# Nanobody substitutions against a DUF371 domain-containing protein

The target was a DUF371 domain-containing protein from an Archaeoglobi archaeon.

Target sequence: MIRIRARGHENIRATHRTTLEITKDEACTPRGDCIVAVSSDRSARDLNDELREPQWLRVVLRVPSGKKEIIEGFYPGHELTDERSIVLRKSDFICGRTLMIRCSKSAGDLSRDFVKELQKGAEVEIEIISLS

Starting nanobody, numbered sequentially along the chain: QVQLVESGGGLVQAGGSLRLSCAASGRTSDIVLNGWFRQAPGKEREFVAAIRVSTDTTYYADSVKGRFTISRDNAKNTVYLQMNSLKPEDTAVYYCAALVRISRIYPNEMSMYWGQGTQVTVSS

Predicted complex (target, then binder):
Amino acid sequence: MIRIRARGHENIRATHRTTLEITKDEACTPRGDCIVAVSSDRSARDLNDELREPQWLRVVLRVPSGKKEIIEGFYPGHELTDERSIVLRKSDFICGRTLMIRCSKSAGDLSRDFVKELQKGAEVEIEIISLS
Amino acid sequence: QVQLVESGGGLVQAGGSLRLSCAASGRTSDIVLNGWFRQAPGKEREFVAAIRVSTDTTYYADSVKGRFTISRDNAKNTVYLQMNSLKPEDTAVYYCAALVRISRIYPNEMSMYWGQGTQVTVSS
Repeated sequence: MIRIRARGHENIRATHRTTLEITKDEACTPRGDCIVAVSSDRSARDLNDELREPQWLRVVLRVPSGKKEIIEGFYPGHELTDERSIVLRKSDFICGRTLMIRCSKSAGDLSRDFVKELQKGAEVEIEIISLS
Repeated sequence: QVQLVESGGGLVQAGGSLRLSCAASGRTSDIVLNGWFRQAPGKEREFVAAIRVSTDTTYYADSVKGRFTISRDNAKNTVYLQMNSLKPEDTAVYYCAALVRISRIYPNEMSMYWGQGTQVTVSS
């Protein structure tokens, strides 16, 4: 199990229909509509030594109120190289920031109540769990 | 652009064997990893096996280890799944998949390509 700590931000829109992004950047603008967490303590590159095999993953986002979101997707076994961001995609496109493809949810699928917590700058705990 | 075509599916008795084939065409020199997935009715698509083209390293789901063997014929751009000791729970549509480089400039840019699927049915 991989643990990541990040934060929400007032400019989070979380409206993107096919992607979800977690970034080390300390802020975002409303144009970054896939971003759901900023100030991440880890990037895609930081996960490279912990993920090697093709496998299904579950990503759990938690905020202090107890609300959570669960996203499942496939990690195809590619090298994780991006130094800033982790991206989850509904599509099959892979780059150095892509953790998972064929994801069950994008940023736009998160509940609006959860997004409101993110917009208050709440701490976000992110867990990545191997499913098989 | 890679196209994948599965064959070899069918009906078999429990304890039997089948060999699935997946022929790749198009830009096949850009394939990094070939694999097999399966989907039973009402269930999510699950990983079965994969082989990394450059190293021949193989990966298997726990549910198939020791019974299934993945292999690749590089000259034919064909990946195989030898399925032995088949069980009724192996019944599914089996999909071939390929992880393919899509940019000559950015070698980490890839896409997953999928075949149409082939039905495997294991009767008790």

Every structure and binding outcome here was predicted by computation, not measured.

## S111→G

Binder S111, in CDR3, only grazed target D92 and I94. With S111→G, the design ranked lower than the starting nanobody, which remained the incumbent.

Glycine still brushed D92, but the neighboring binder residue M112 lost its packing on target F74 and its backbone hydrogen bond with D92. The extra flexibility of glycine may have loosened this stretch of the loop.

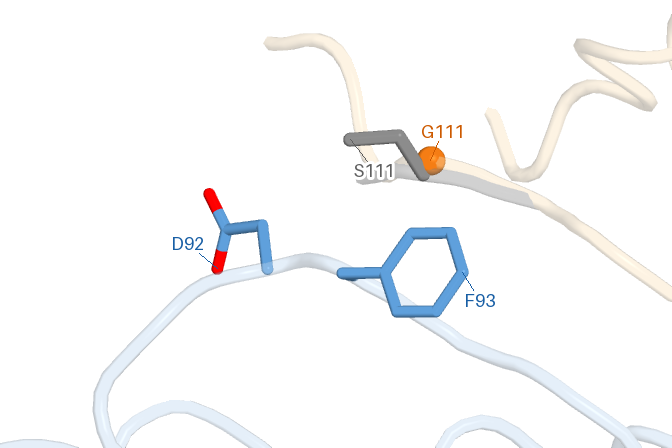
S111→G near target D92 and F93, with the old side chain in gray, the new one in orange and target residues in blue. The close-ups each come from a single predicted structure, whose polar contacts are dashed; the description keeps to bonds found in a majority of the models.

## M110→L

In CDR3, M110 packed against target I94 and shared a backbone hydrogen bond with it. The M110→L variant was predicted to bind worse than the incumbent and was dropped.

Leucine kept both interactions, so the contacts did not explain the decline.

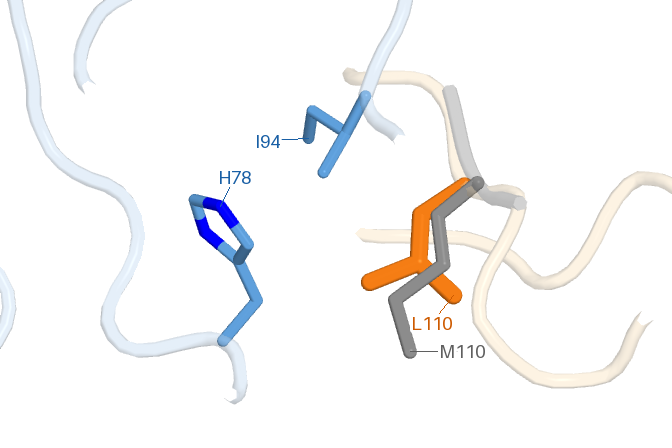
M110→L beside target H78 and I94.

## N108→I and S111→M

This variant paired two CDR3 substitutions, N108→I and S111→M. N108 had hydrogen-bonded to target T81, while S111 had only grazed D92 and I94. Predicted affinity increased, and the variant became the incumbent.

I108 gave up the T81 bond and lightly touched target I94, C95 and G96, whereas M111 packed on D92 and F93. Binder R52 also gained a hydrogen bond to the backbone of target R52. The added packing plausibly outweighed the lost bond, although neither substitution was tested alone.

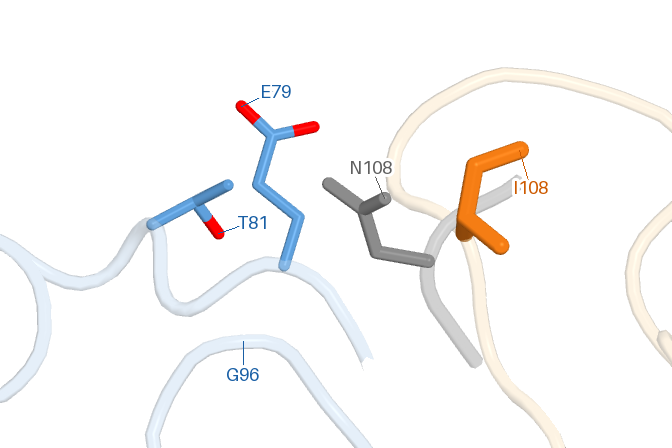
N108→I with target E79, T81 and G96.

## L99→Y and M112→N

L99→Y altered a CDR3 leucine resting on target P76 and I94. Alongside it, M112→N replaced a methionine that packed on target F74, D92 and I101 and paired its backbone with that of D92. The combination was computed to be strongly unfavorable, and the incumbent stood.

No reliable bound arrangement emerged. Tyrosine may have crowded its site, or the short, polar asparagine may have suited the largely nonpolar surface poorly, but the two effects could not be separated.

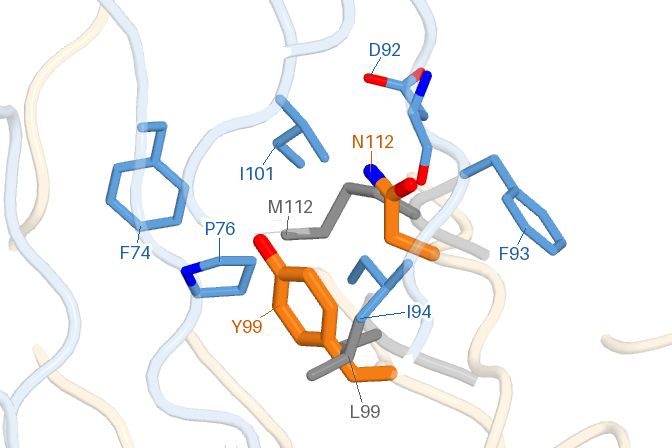
L99→Y and M112→N among target F74, P76, D92, F93, I94 and I101.

## Y59→E

The CDR2 residue Y59 lay against target E53 and P54. After Y59→E, predicted affinity decreased sharply relative to the incumbent, and the tyrosine was retained.

Glutamate still packed on both residues but placed a negative charge close to that of E53. Repulsion was a likely cause, perhaps compounded by the loss of an aromatic ring against proline.

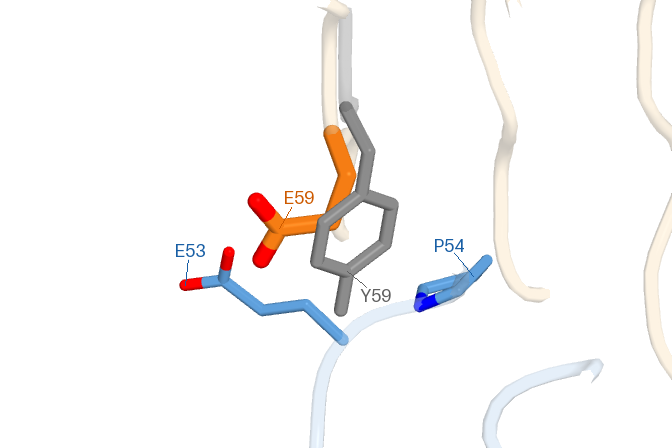
Y59→E next to target E53 and P54.

## L33→T and L99→F

L33→T changed a CDR1 leucine that packed on target P54, and L99→F changed the CDR3 leucine on target P76 and I94. This variant ranked far lower than the incumbent and was set aside.

The complex could not be modeled with confidence. Both variants with a ring at position 99 had now behaved this way, hinting at limited room, though each carried a second substitution that could have been responsible.

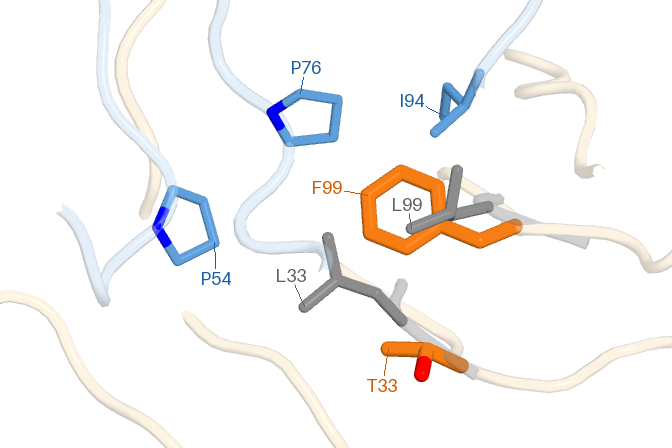
L33→T and L99→F with target P54, P76 and I94.

## L99→M

L99→M replaced the same leucine on target P76 and I94, this time alone. The variant was predicted to bind better and took over as the incumbent.

Methionine kept those contacts and also reached target H78. Elsewhere, binder M112 gained packing on P76, while binder L33 eased away from P54. A flexible, unbranched side chain probably followed this surface more closely while remaining hydrophobic.

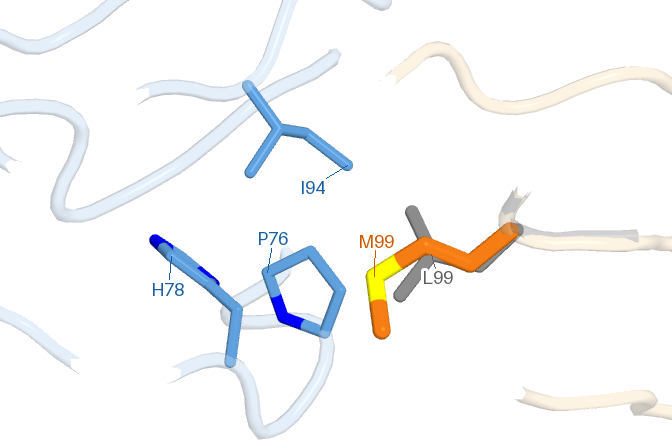
L99→M beside target P76, H78 and I94.

## I108→G

Binder I108 made only glancing contact with target I94, C95 and G96, and I108→G removed its side chain. The variant ranked about level with the incumbent, so isoleucine stayed.

Glycine brushed the same residues. The isoleucine side chain apparently contributed little, which pointed indirectly to M111, or to the removal of asparagine, as the source of the earlier paired gain.

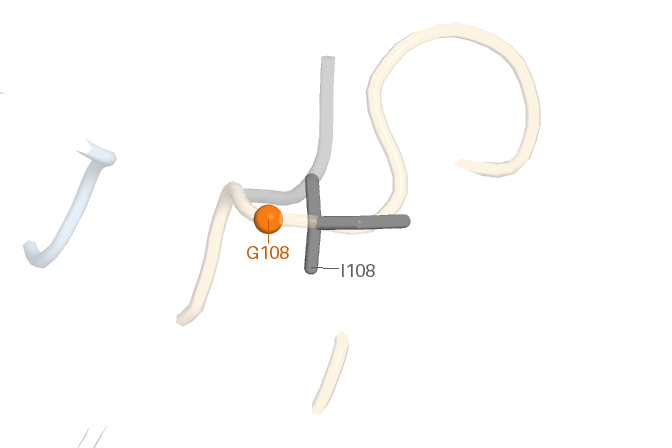
I108→G, with no target residue close enough to be drawn.

## M112→E

By now, binder M112 packed on target F74, P76, D92 and I101 and held its backbone hydrogen bond with D92. M112→E was computed to be highly unfavorable against the incumbent and was not kept.

There was no trustworthy bound structure to inspect. A carboxylate would probably have been costly to bury among nonpolar residues, especially beside the acidic D92.

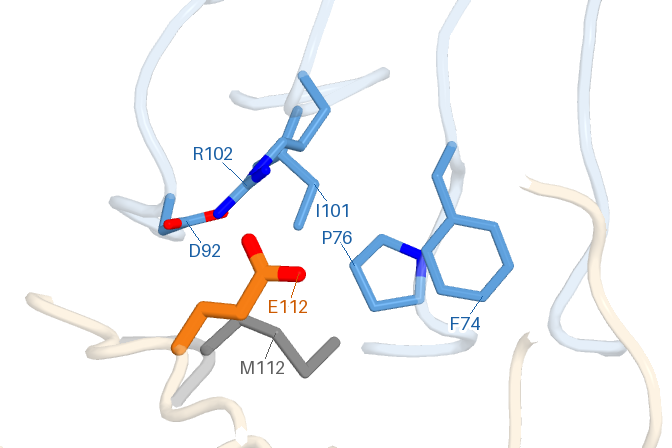
M112→E laid onto the earlier design's pose, with target F74, P76, D92, I101 and R102.

## M99→N and I108→N

M99→N replaced the methionine on target P76, H78 and I94, while I108→N restored the original residue at a position that skimmed target I94, C95 and G96. Predicted affinity decreased steeply, leaving the incumbent in place.

N99 scarcely reached P76 and I94, and N108 only brushed T81, I94 and C95. Binder M112 lost its packing on P76, and the hydrogen bonds from binder W114 to target D92 and from binder R52 to the target R52 backbone disappeared. Since position 108 had tolerated glycine, lost hydrophobic packing at 99 seemed the likelier cause, though it was not isolated.

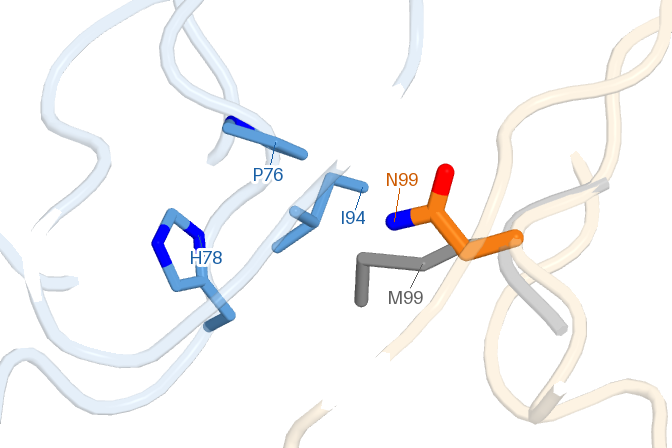
M99→N near target P76, H78 and I94.

## E109→I and M112→S

In CDR3, E109→I changed a residue lying on target F93, and M112→S shortened the side chain that contacted target F74, P76, D92 and I101. The pair was predicted to bind much worse than the incumbent and was discarded.

The nanobody's placement on the target was uncertain. Serine was probably too small and polar to stand in for methionine, but a cost from E109→I could not be excluded.

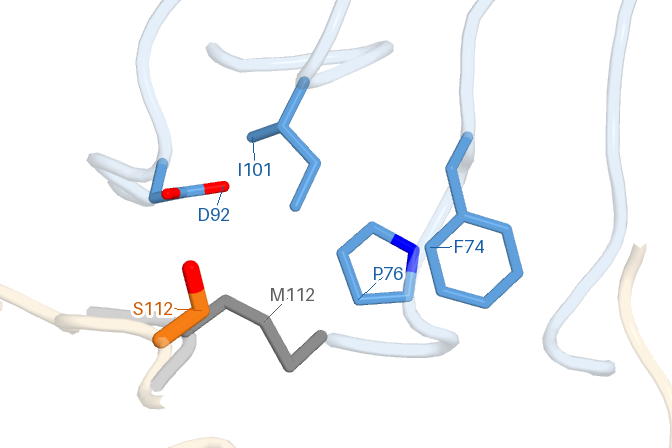
M112→S superimposed on the earlier design's pose, with target F74, P76, D92 and I101.

## M112→I

M112→I put a branched hydrophobic residue where methionine had met target F74, P76, D92 and I101. It ranked far lower than the incumbent, which was unchanged.

Isoleucine preserved the backbone bond with D92 and packed on D92, I94 and I101, but no longer on F74 or P76. Hydrophobicity alone seemed insufficient without the length to span the site.

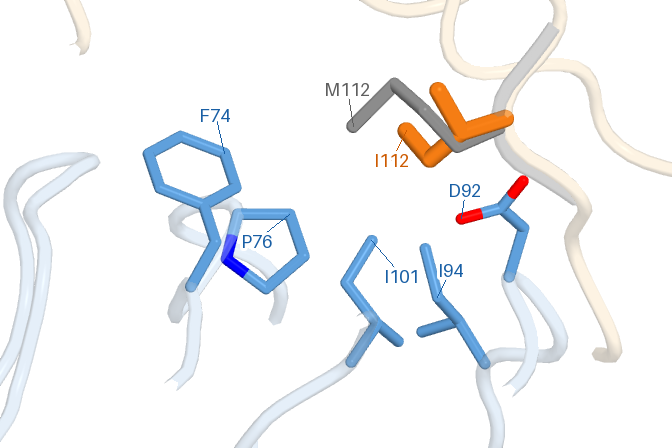
M112→I among target F74, P76, D92, I94 and I101.

## M112→Y

M112→Y exchanged that same methionine, on target F74, P76, D92 and I101, for an aromatic residue. The substitution was computed to be unfavorable, though less severely than isoleucine, and the incumbent stayed.

Tyrosine retained all of those contacts, including the backbone bond, and added I94, so the contacts alone did not account for the result. Its rigid ring or polar hydroxyl may have fitted less comfortably than a pliable methionine.

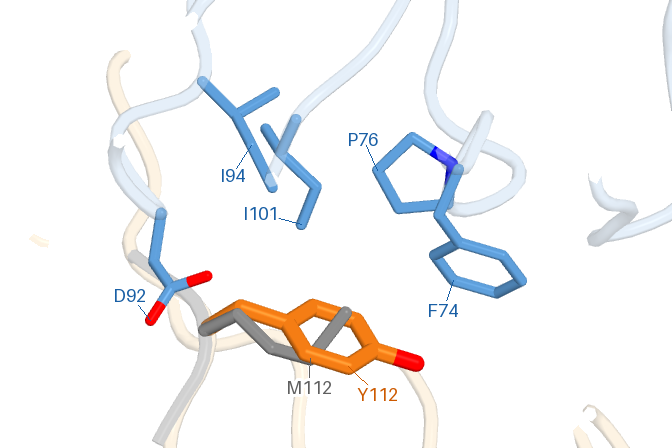
M112→Y with target F74, P76, D92, I94 and I101.

## L33→T and E109→A

L33→T altered a binder leucine that now only grazed target P54 and P76, and E109→A trimmed the glutamate resting on target F93. The variant was predicted to bind far worse than the incumbent, and neither substitution was carried forward.

T33 had no consistent target contact, A109 still packed on F93, and binder R52 lost its bond to the target R52 backbone. These modest changes did not fully explain so large a drop. L33 might have supported nearby binder loops, or alanine might have covered F93 less well.

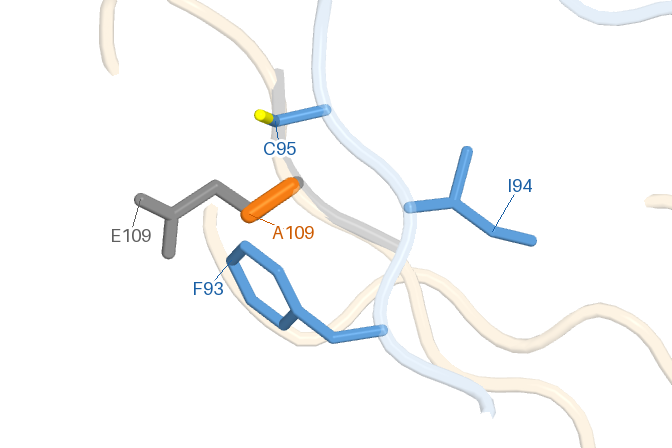
E109→A near target F93, I94 and C95.

## M110→Y

M110→Y replaced the CDR3 methionine that packed on target I94 and hydrogen-bonded to its backbone. Predicted affinity increased, making this variant the incumbent.

Tyrosine preserved both interactions and added packing on target H78, while binder L33 again packed on P54. The ring probably helped by bridging I94 and H78, which neither methionine nor leucine had done from this position.

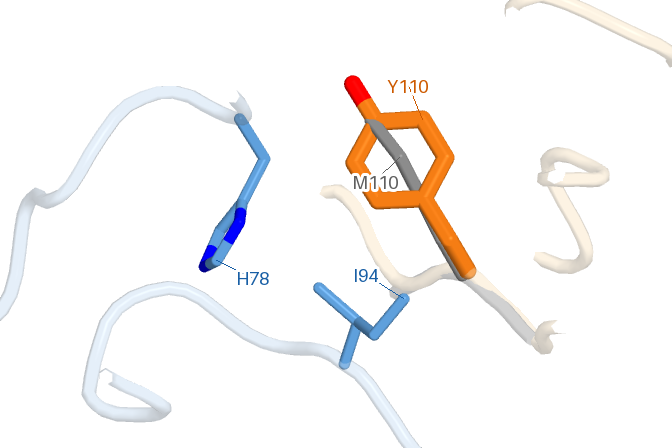
M110→Y beside target H78 and I94.

## L99→M, N108→I, M110→Y and S111→M together

The best design overall carried these four CDR3 substitutions. It ranked far higher than the starting nanobody, and its interface was modeled with confidence.

Final sequence: QVQLVESGGGLVQAGGSLRLSCAASGRTSDIVLNGWFRQAPGKEREFVAAIRVSTDTTYYADSVKGRFTISRDNAKNTVYLQMNSLKPEDTAVYYCAAMVRISRIYPIEYMMYWGQGTQVTVSS

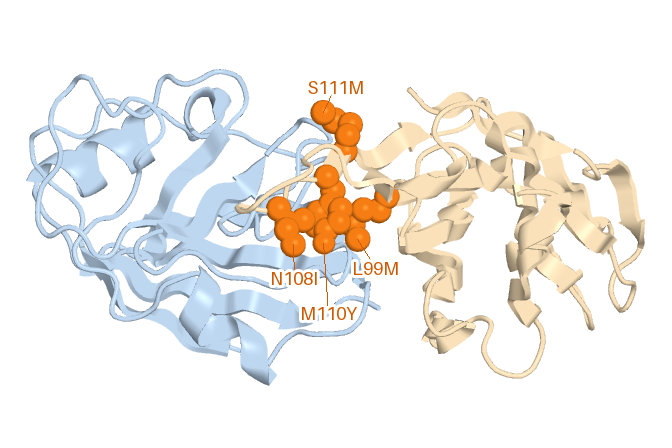
The whole final complex, with the target in pale blue, the binder in pale orange and the side chains that differ from the start as orange spheres.

The predictions favored a CDR3 that hydrogen-bonded through its backbone to target D92 and I94 and covered the surrounding surface with long, mostly nonpolar side chains. Methionine was preferred to every alternative tried at binder position 112, where it finally spanned target F74, P76, D92, I94 and I101. Methionine was also favored at 99, against P76 and I94, and tyrosine at 110, against H78 and I94. M111, on target D92 and F93, belonged to a favorable pair, while position 108 appeared to need little side chain.

Outside CDR3, the predictions favored tyrosine over glutamate at binder position 59, beside target E53 and P54. Binder F37, F47, A50, R52, I102 and W114 also contacted the target but were never varied.

The predictions argued against acidic residues at binder positions 59 and 112, a branched or aromatic replacement at 112, leucine at 110 and glycine at 111. Rings or asparagine at 99, small polar residues at 112, and replacements of L33 or E109 also looked best avoided, although that evidence came only from paired substitutions.